User: The target is a bacterial PC4/YdbC family ssDNA-binding protein.
Target sequence: MAKDFEYEILEQLGEFSNNGRGMVKEVNVISWNGADGKVDIRNWKEDHSRMGKGISLTHAEARKLRDLLNDIDLGSDDESSEDEEI
Starting minibinder: SIAEAIAVIAQNPDERRLEREFAKVGMRMVRVIENGQEVHYVFLPDGRVLRVYLEDENYIVEYNGEEIADVFQLDDDIAVAKVDGRLYQYDL

A model of the two together, with the target as the first chain:
């Protein structure tokens, strides 16, 4: 049986990917059905008219994910000239 | 009913199960390829026909050429249908 569903974006943290077809990957803090906010990573239409599949994280899960990601060498988009000799 | 058809779509993310699950509620599904895209036509017992297809991982449900529902998985345990601007949750 279907239940009423609602959500509220409490904080928009930013987008980190755009597929060029009007869908973006975002990180937000979302309250699901009035619950305390959880960190949320998912696809959205740019105007938020359509929500895609994603993952919802408690604060503890988000901290662990942050720490795990910090352990990966993801490189950089631009190696700065700061590596030049003195 | 249209609501029953939406519920079948929402509760069965495995597309291969859709035809059997529609049959359990007295509906027949026919698969058609339109412009290289798979489209499902769902025949309700009252003679109404729904057109169902995937767009950006969401199932779009049309009746008489008009989108009446947008169905998607929120996560592995929850599907959501947007119907006439209202959201409905289905536990998987």
């Amino acid at each position: 049986m279907a239940k009423d569903f609602e959500y509220e974006i409490l904080e928009q943290l930013g987008e980190f990917s755009n597929n060029g077809r009007g869908m973006v990957k975002e990180v937000n803090v979302i309250s699901w059905n009035g619950a305390d906010g959880k960190v949320d990573i998912r696809n959205w239409k740019e105007d938020h008219s359509r929500m895609g599949k994603g993952i919802s994280l408690t604060h503890a899960e988000a901290r662990k994910l942050r720490d795990l990601l910090n352990d990966i060498d993801l490189g950089s988009d631009d190696e700065s000239s700061e590596d030049e000799e003195i | 009913s249209i609501a029953e058809a939406i519920a079948v779509i929402a509760q069965n993310p495995d597309e291969r199960r859709l035809e059997r699950e529609f049959a359990k509620v007295g509906m027949r599904m026919v698969r058609v390829i339109e412009n290289g895209q798979e489209v499902h036509y769902v025949f309700l017992p009252d003679g109404r026909v729904l057109r169902v297809y995937l767009e950006d991982e969401n199932y779009i449900v049309e009746y008489n050429g008009e989108e009446i529902a947008d169905v998607f998985q929120l996560d592995d345990d929850i599907a959501v249908a947007k119907v006439d601007g209202r959201l409905y949750q289905y536990d998987l």

Model: All structures and effects on binding discussed here come from computational prediction, not laboratory measurement.

User: I'd welcome your opinion on whether p.Tyr88Glu pushes the binder's predicted affinity up or down.

Model: Neither direction, it seems. Tyr88, in the binder's seventh strand, rests against target Ala2, whereas glutamate only grazes Ala2, Lys3 and Phe5. The ring's contact apparently contributes little. The starting sequence remains the working design.

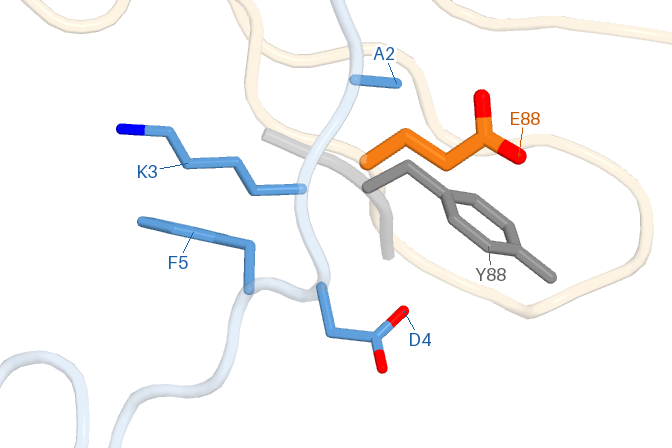
p.Tyr88Glu near target Ala2, Lys3, Asp4 and Phe5, with the old side chain gray, the new one orange and target residues blue. These views use one predicted model apiece and draw its polar contacts as dashes; the text follows the consensus of the predictions, so the two can differ.

User: Relative to the working design, is the p.Asp75Asn variant predicted to bind tighter or looser?

Model: Neither; the two are about level. Asp75, in the fifth strand, hardly reaches target Gly54, and asparagine merely brushes Lys53 and Gly54. The negative charge has no steady partner, which may be why removing it matters little. Asp75 stays.

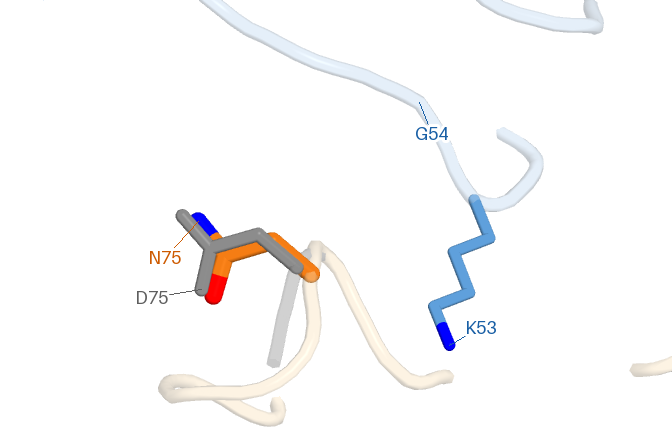
p.Asp75Asn beside target Lys53 and Gly54.

User: Quick sanity check on p.Gln73Arg: gain, loss, or wash?

Model: A predicted wash. Both side chains only skim target Gly52 and Lys53 from the fifth strand. The backbone hydrogen bond between binder Leu74 and target Gly54 disappears, without an evident penalty. The mutation is not kept.

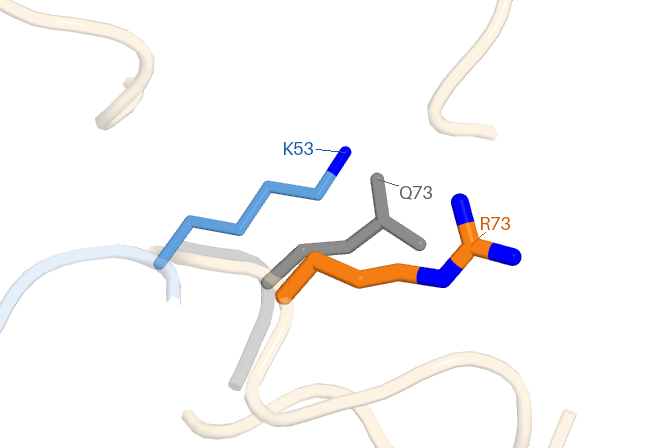
p.Gln73Arg next to target Lys53.

User: Do you think p.Asn58Glu moves predicted affinity up or down?

Model: Down. Asn58, in the fourth strand, lies against target Arg50. An acid might seem a natural partner for arginine, but the variant has no reliable modelled placement on the target, so its contacts cannot explain the loss. Asn58 stays.

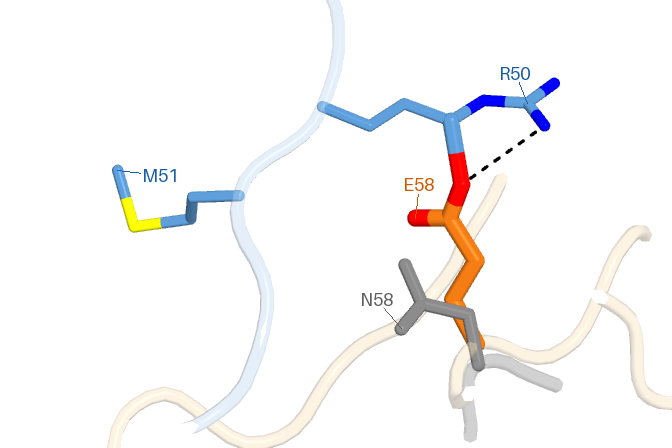
p.Asn58Glu with target Arg50 and Met51.

User: Should the p.Glu55Pro variant bind tighter or looser than the working design?

Model: Neither; predicted affinity is about the same. Glu55, in the third strand, forms a salt bridge with target Arg50, while proline makes no lasting contact. Meanwhile, binder Glu57 settles against target Asn43 and hydrogen-bonds to it and to the Lys53 backbone, perhaps offsetting the lost bridge. The working design is unchanged.

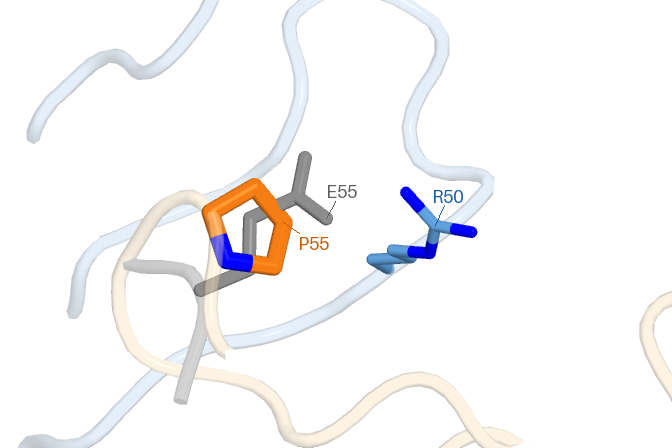
p.Glu55Pro near target Arg50.

User: Is p.Val83Ile a gain, a loss, or a wash?

Model: A wash, as modelled. Neither residue at this sixth-strand position consistently touches the target, so the extra carbon has nothing there to pack against. The bond from binder Leu74 to target Gly54 again drops out without apparent cost. Val83 stays.

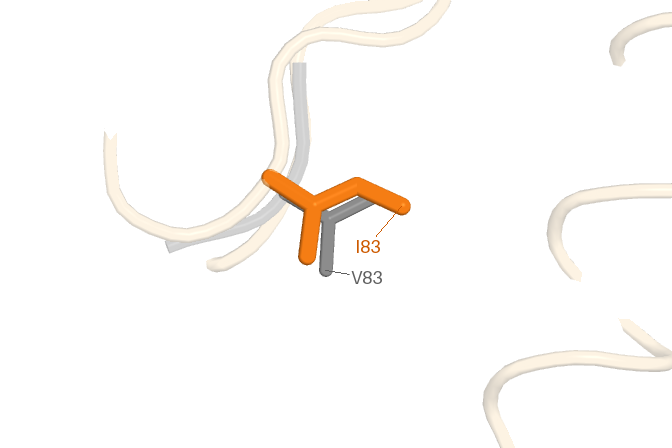
p.Val83Ile, with no target residue close enough to be drawn.

User: What is your view of p.Leu74Tyr+p.Asp75Met+p.Arg86Lys: affinity up or down?

Model: Down, by prediction. In the working design, Leu74 nestles among target Phe5, Trp32, Arg42 and Met51, and its backbone hydrogen-bonds to Arg42 and Gly54. Asp75 is peripheral, while seventh-strand Arg86 forms a salt bridge with target Asp4. The variant cannot be placed with confidence. Tyrosine may be too bulky for the leucine's niche, but no single mutation can be blamed, and none is kept.

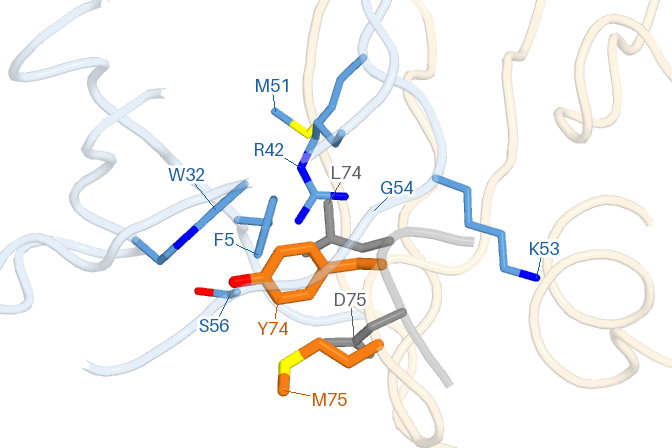
p.Leu74Tyr and p.Asp75Met among target Phe5, Trp32, Arg42, Met51, Lys53 and Gly54.

User: Against the working design, is p.Asn58Asp tighter or looser?

Model: Looser, the prediction says, and the binding arrangement becomes uncertain. Aspartate is nearly the size of the asparagine that leans on target Arg50, so bulk is an unlikely cause. Both acids tried here add negative charge and lack the amide's hydrogen-bond donor, and either difference could matter. Asn58 is retained.

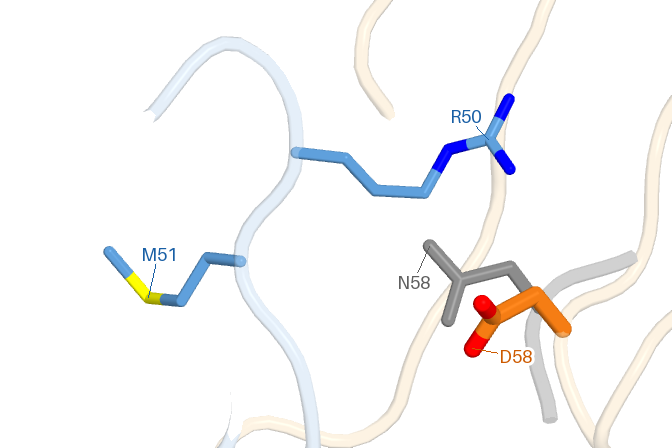
p.Asn58Asp near target Arg50 and Met51, with the variant laid onto the earlier design's pose.

User: Quick check on p.Asp56Trp+p.Asn58Gln+p.Tyr90Leu: gain, loss, or wash?

Model: A predicted loss. Binder Asp56, in a loop, pairs with target Arg21 and touches Met23; Asn58 contacts target Arg50; and seventh-strand Tyr90 lies on target Ala2. No dependable complex emerges for the variant. Tryptophan removes a charge partner and glutamine lengthens a sensitive side chain, but the three effects cannot be separated. All are discarded.

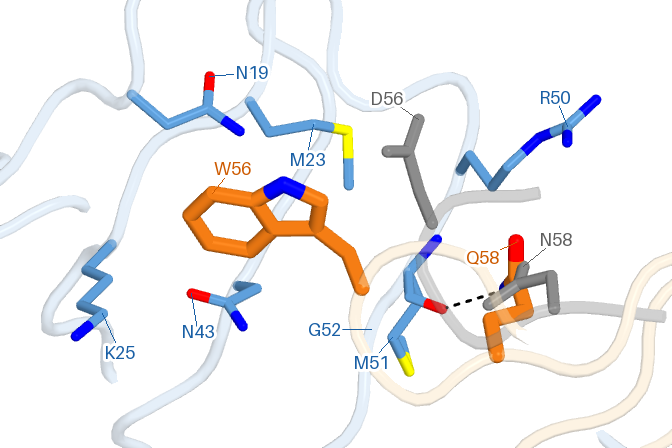
p.Asp56Trp and p.Asn58Gln near target Met23, Asn43, Arg50 and Met51.

User: In your opinion, does p.Leu87Phe send predicted affinity up or down?

Model: Up. Like leucine, phenylalanine at this seventh-strand position packs against target Phe5 and Tyr7 and shares a backbone hydrogen bond with Phe5. A ring plausibly suits those aromatic neighbors, but other contacts shift too. Binder Asp56 switches its salt bridge from target Arg21 to Lys45, and binder Glu57 engages target Asn43. Binder Leu74 stops packing on target Arg42, and binder Lys82 loses its bond to the target Ser49 backbone. The gain may therefore not be purely local. This variant becomes the working design.

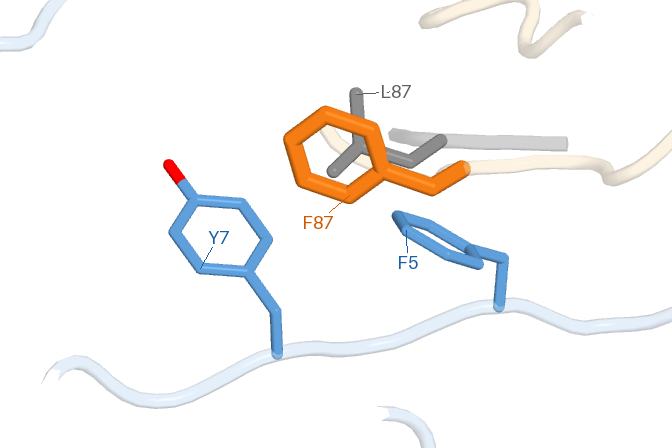
p.Leu87Phe against target Phe5 and Tyr7.

User: Compared with that design, is the p.Asn58Val variant a tighter or a looser binder?

Model: Much looser in the prediction, with no trustworthy placement on the target. In the working design, Asn58 both packs against target Arg50 and hydrogen-bonds to the Met51 backbone. Valine's side chain cannot make that bond. If asparagine acts as the donor, that would also account for the acids' poor showing. Asn58 stays.

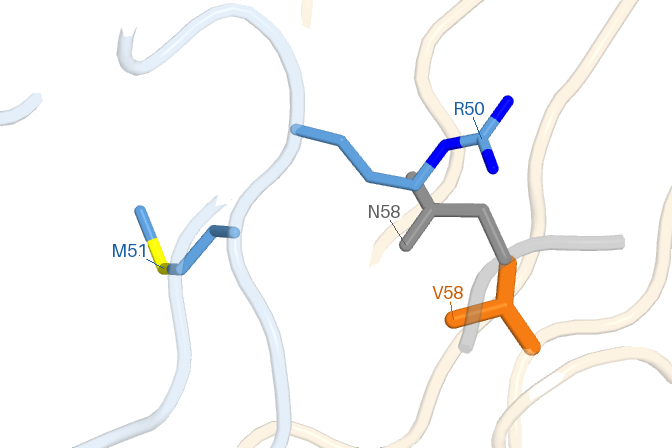
p.Asn58Val beside target Arg50 and Met51.

User: And p.Leu74Val: gain, loss, or wash?

Model: A predicted gain. Valine keeps the packing against target Phe5 and Trp32 and the backbone hydrogen bonds to Arg42 and Gly54, although leucine's contact with Met51 is missing in this model. The contacts alone do not explain the improvement. Valine favors strand geometry, and its smaller size may let the fifth strand seat more comfortably. It joins Phe87 in the working design.

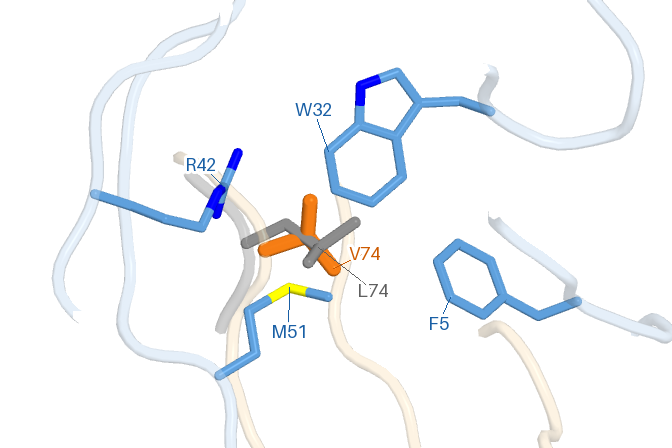
p.Leu74Val among target Phe5, Trp32, Arg42 and Met51.

User: I'd like your opinion on whether p.Asp70Glu raises or lowers affinity.

Model: Neither, it seems from the prediction. Both acids form a salt bridge from the fifth strand to target Arg50, whose flexible side chain can presumably accommodate either length. The working design keeps Asp70.

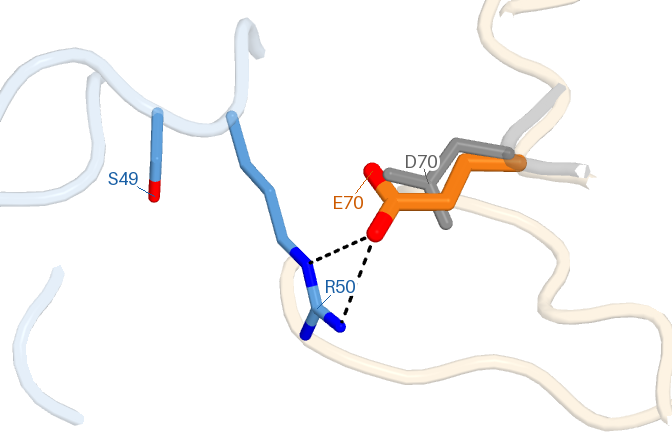
p.Asp70Glu near target Ser49 and Arg50.

User: Relative to the working design, is p.Asn58His+p.Asp70Glu+p.Phe87Leu tighter or looser?

Model: Tighter, as computed. His58 preserves asparagine's packing on target Arg50 and its hydrogen bond to the Met51 backbone. Glu70 maintains the salt bridge to Arg50, although binder Glu67 loses its own. Leu87 keeps the same contacts with target Phe5 and Tyr7 as phenylalanine.

Glu70 alone changed little, and Leu87 reverses an earlier gain, so histidine, a ring that can donate a hydrogen bond, is a tempting explanation. It is not tested alone, however, so the credit belongs to the combination. All three enter the working design.

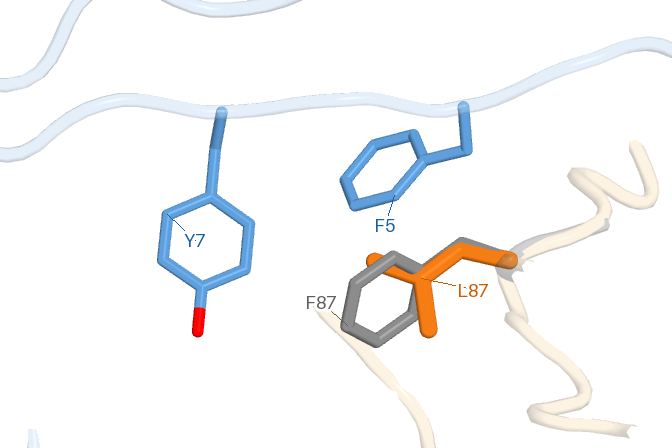
p.Phe87Leu against target Phe5 and Tyr7.

User: Sanity check on p.Leu87Thr: gain, loss, or wash?

Model: A predicted loss. Threonine retains the backbone pairing and packing with target Phe5, and even adds a side-chain hydrogen bond to that residue's backbone. However, it no longer reaches target Tyr7. Leucine and phenylalanine both cover the two rings, which suggests that hydrophobic reach is worth more here than the added bond. Leu87 stays.

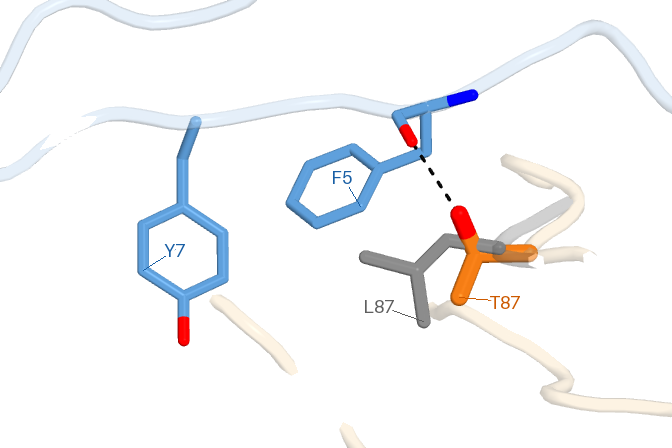
p.Leu87Thr beside target Phe5 and Tyr7.

User: Would you expect p.Val74Leu to push affinity up or down?

Model: Down, in the prediction. In the current working design, valine touches target Met51 as well as Phe5 and Trp32. Leucine has those same partners and the same backbone bonds to Arg42 and Gly54, but neighboring binder Gln73 loses its packing against target Lys53. The longer side chain may nudge the strand out of its best position. Valine has now outperformed leucine in two backgrounds, and it stays.

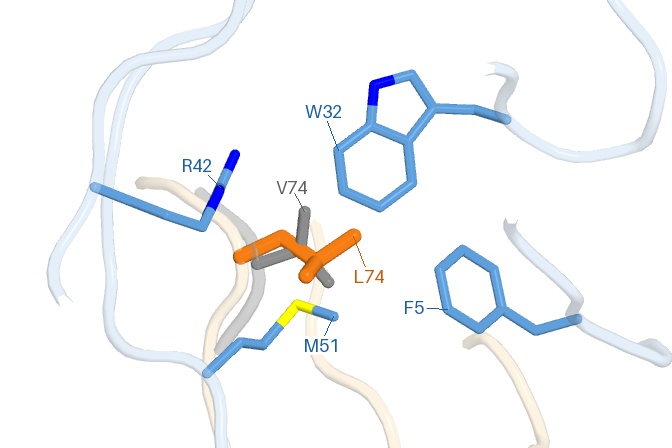
p.Val74Leu among target Phe5, Trp32, Arg42 and Met51.

User: Which design is best overall?

Model: The one carrying p.Asn58His+p.Asp70Glu+p.Leu74Val, with position 87 back at its original leucine. It is predicted to bind far better than the starting design, and its interface is modelled with confidence.

Final sequence: SIAEAIAVIAQNPDERRLEREFAKVGMRMVRVIENGQEVHYVFLPDGRVLRVYLEDEHYIVEYNGEEIAEVFQVDDDIAVAKVDGRLYQYDL

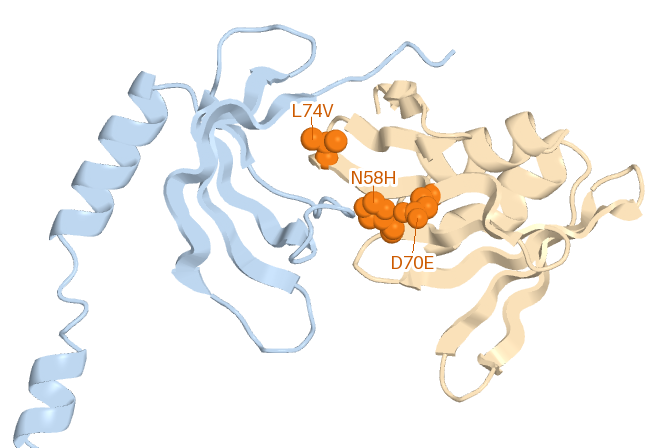
The whole final complex, with the target pale blue, the binder pale orange and side chains that differ from the start as orange spheres.

User: What does this target want from a binder?

Model: The predictions favor backbone pairing supported by well-sized hydrophobic side chains. Binder position 74 bonds to target Arg42 and Gly54 and suits a compact valine against Phe5, Trp32 and Met51. Position 87 pairs with target Phe5 and suits leucine or phenylalanine, large enough to reach Tyr7. Binder Gln89 extends the pairing to target Lys3, while binder Phe72 and Val80 cover target Met51 and Phe5, respectively.

At position 58, they favor asparagine or histidine, which can lie against target Arg50 while hydrogen-bonding to the Met51 backbone. Binder acids at 55, 56 and 70 surround Arg50, with either length tolerated at 70. Binder Asp76, Arg86 and Asp91 meet target Lys53, Asp4 and Lys3, though those salt bridges are not tested individually.

The substitutions tried at 55, 73, 75, 83 and 88 make little predicted difference on their own. The choices to avoid are an acid or valine at 58, a short polar residue such as threonine at 87, and leucine or probably anything bulkier at 74.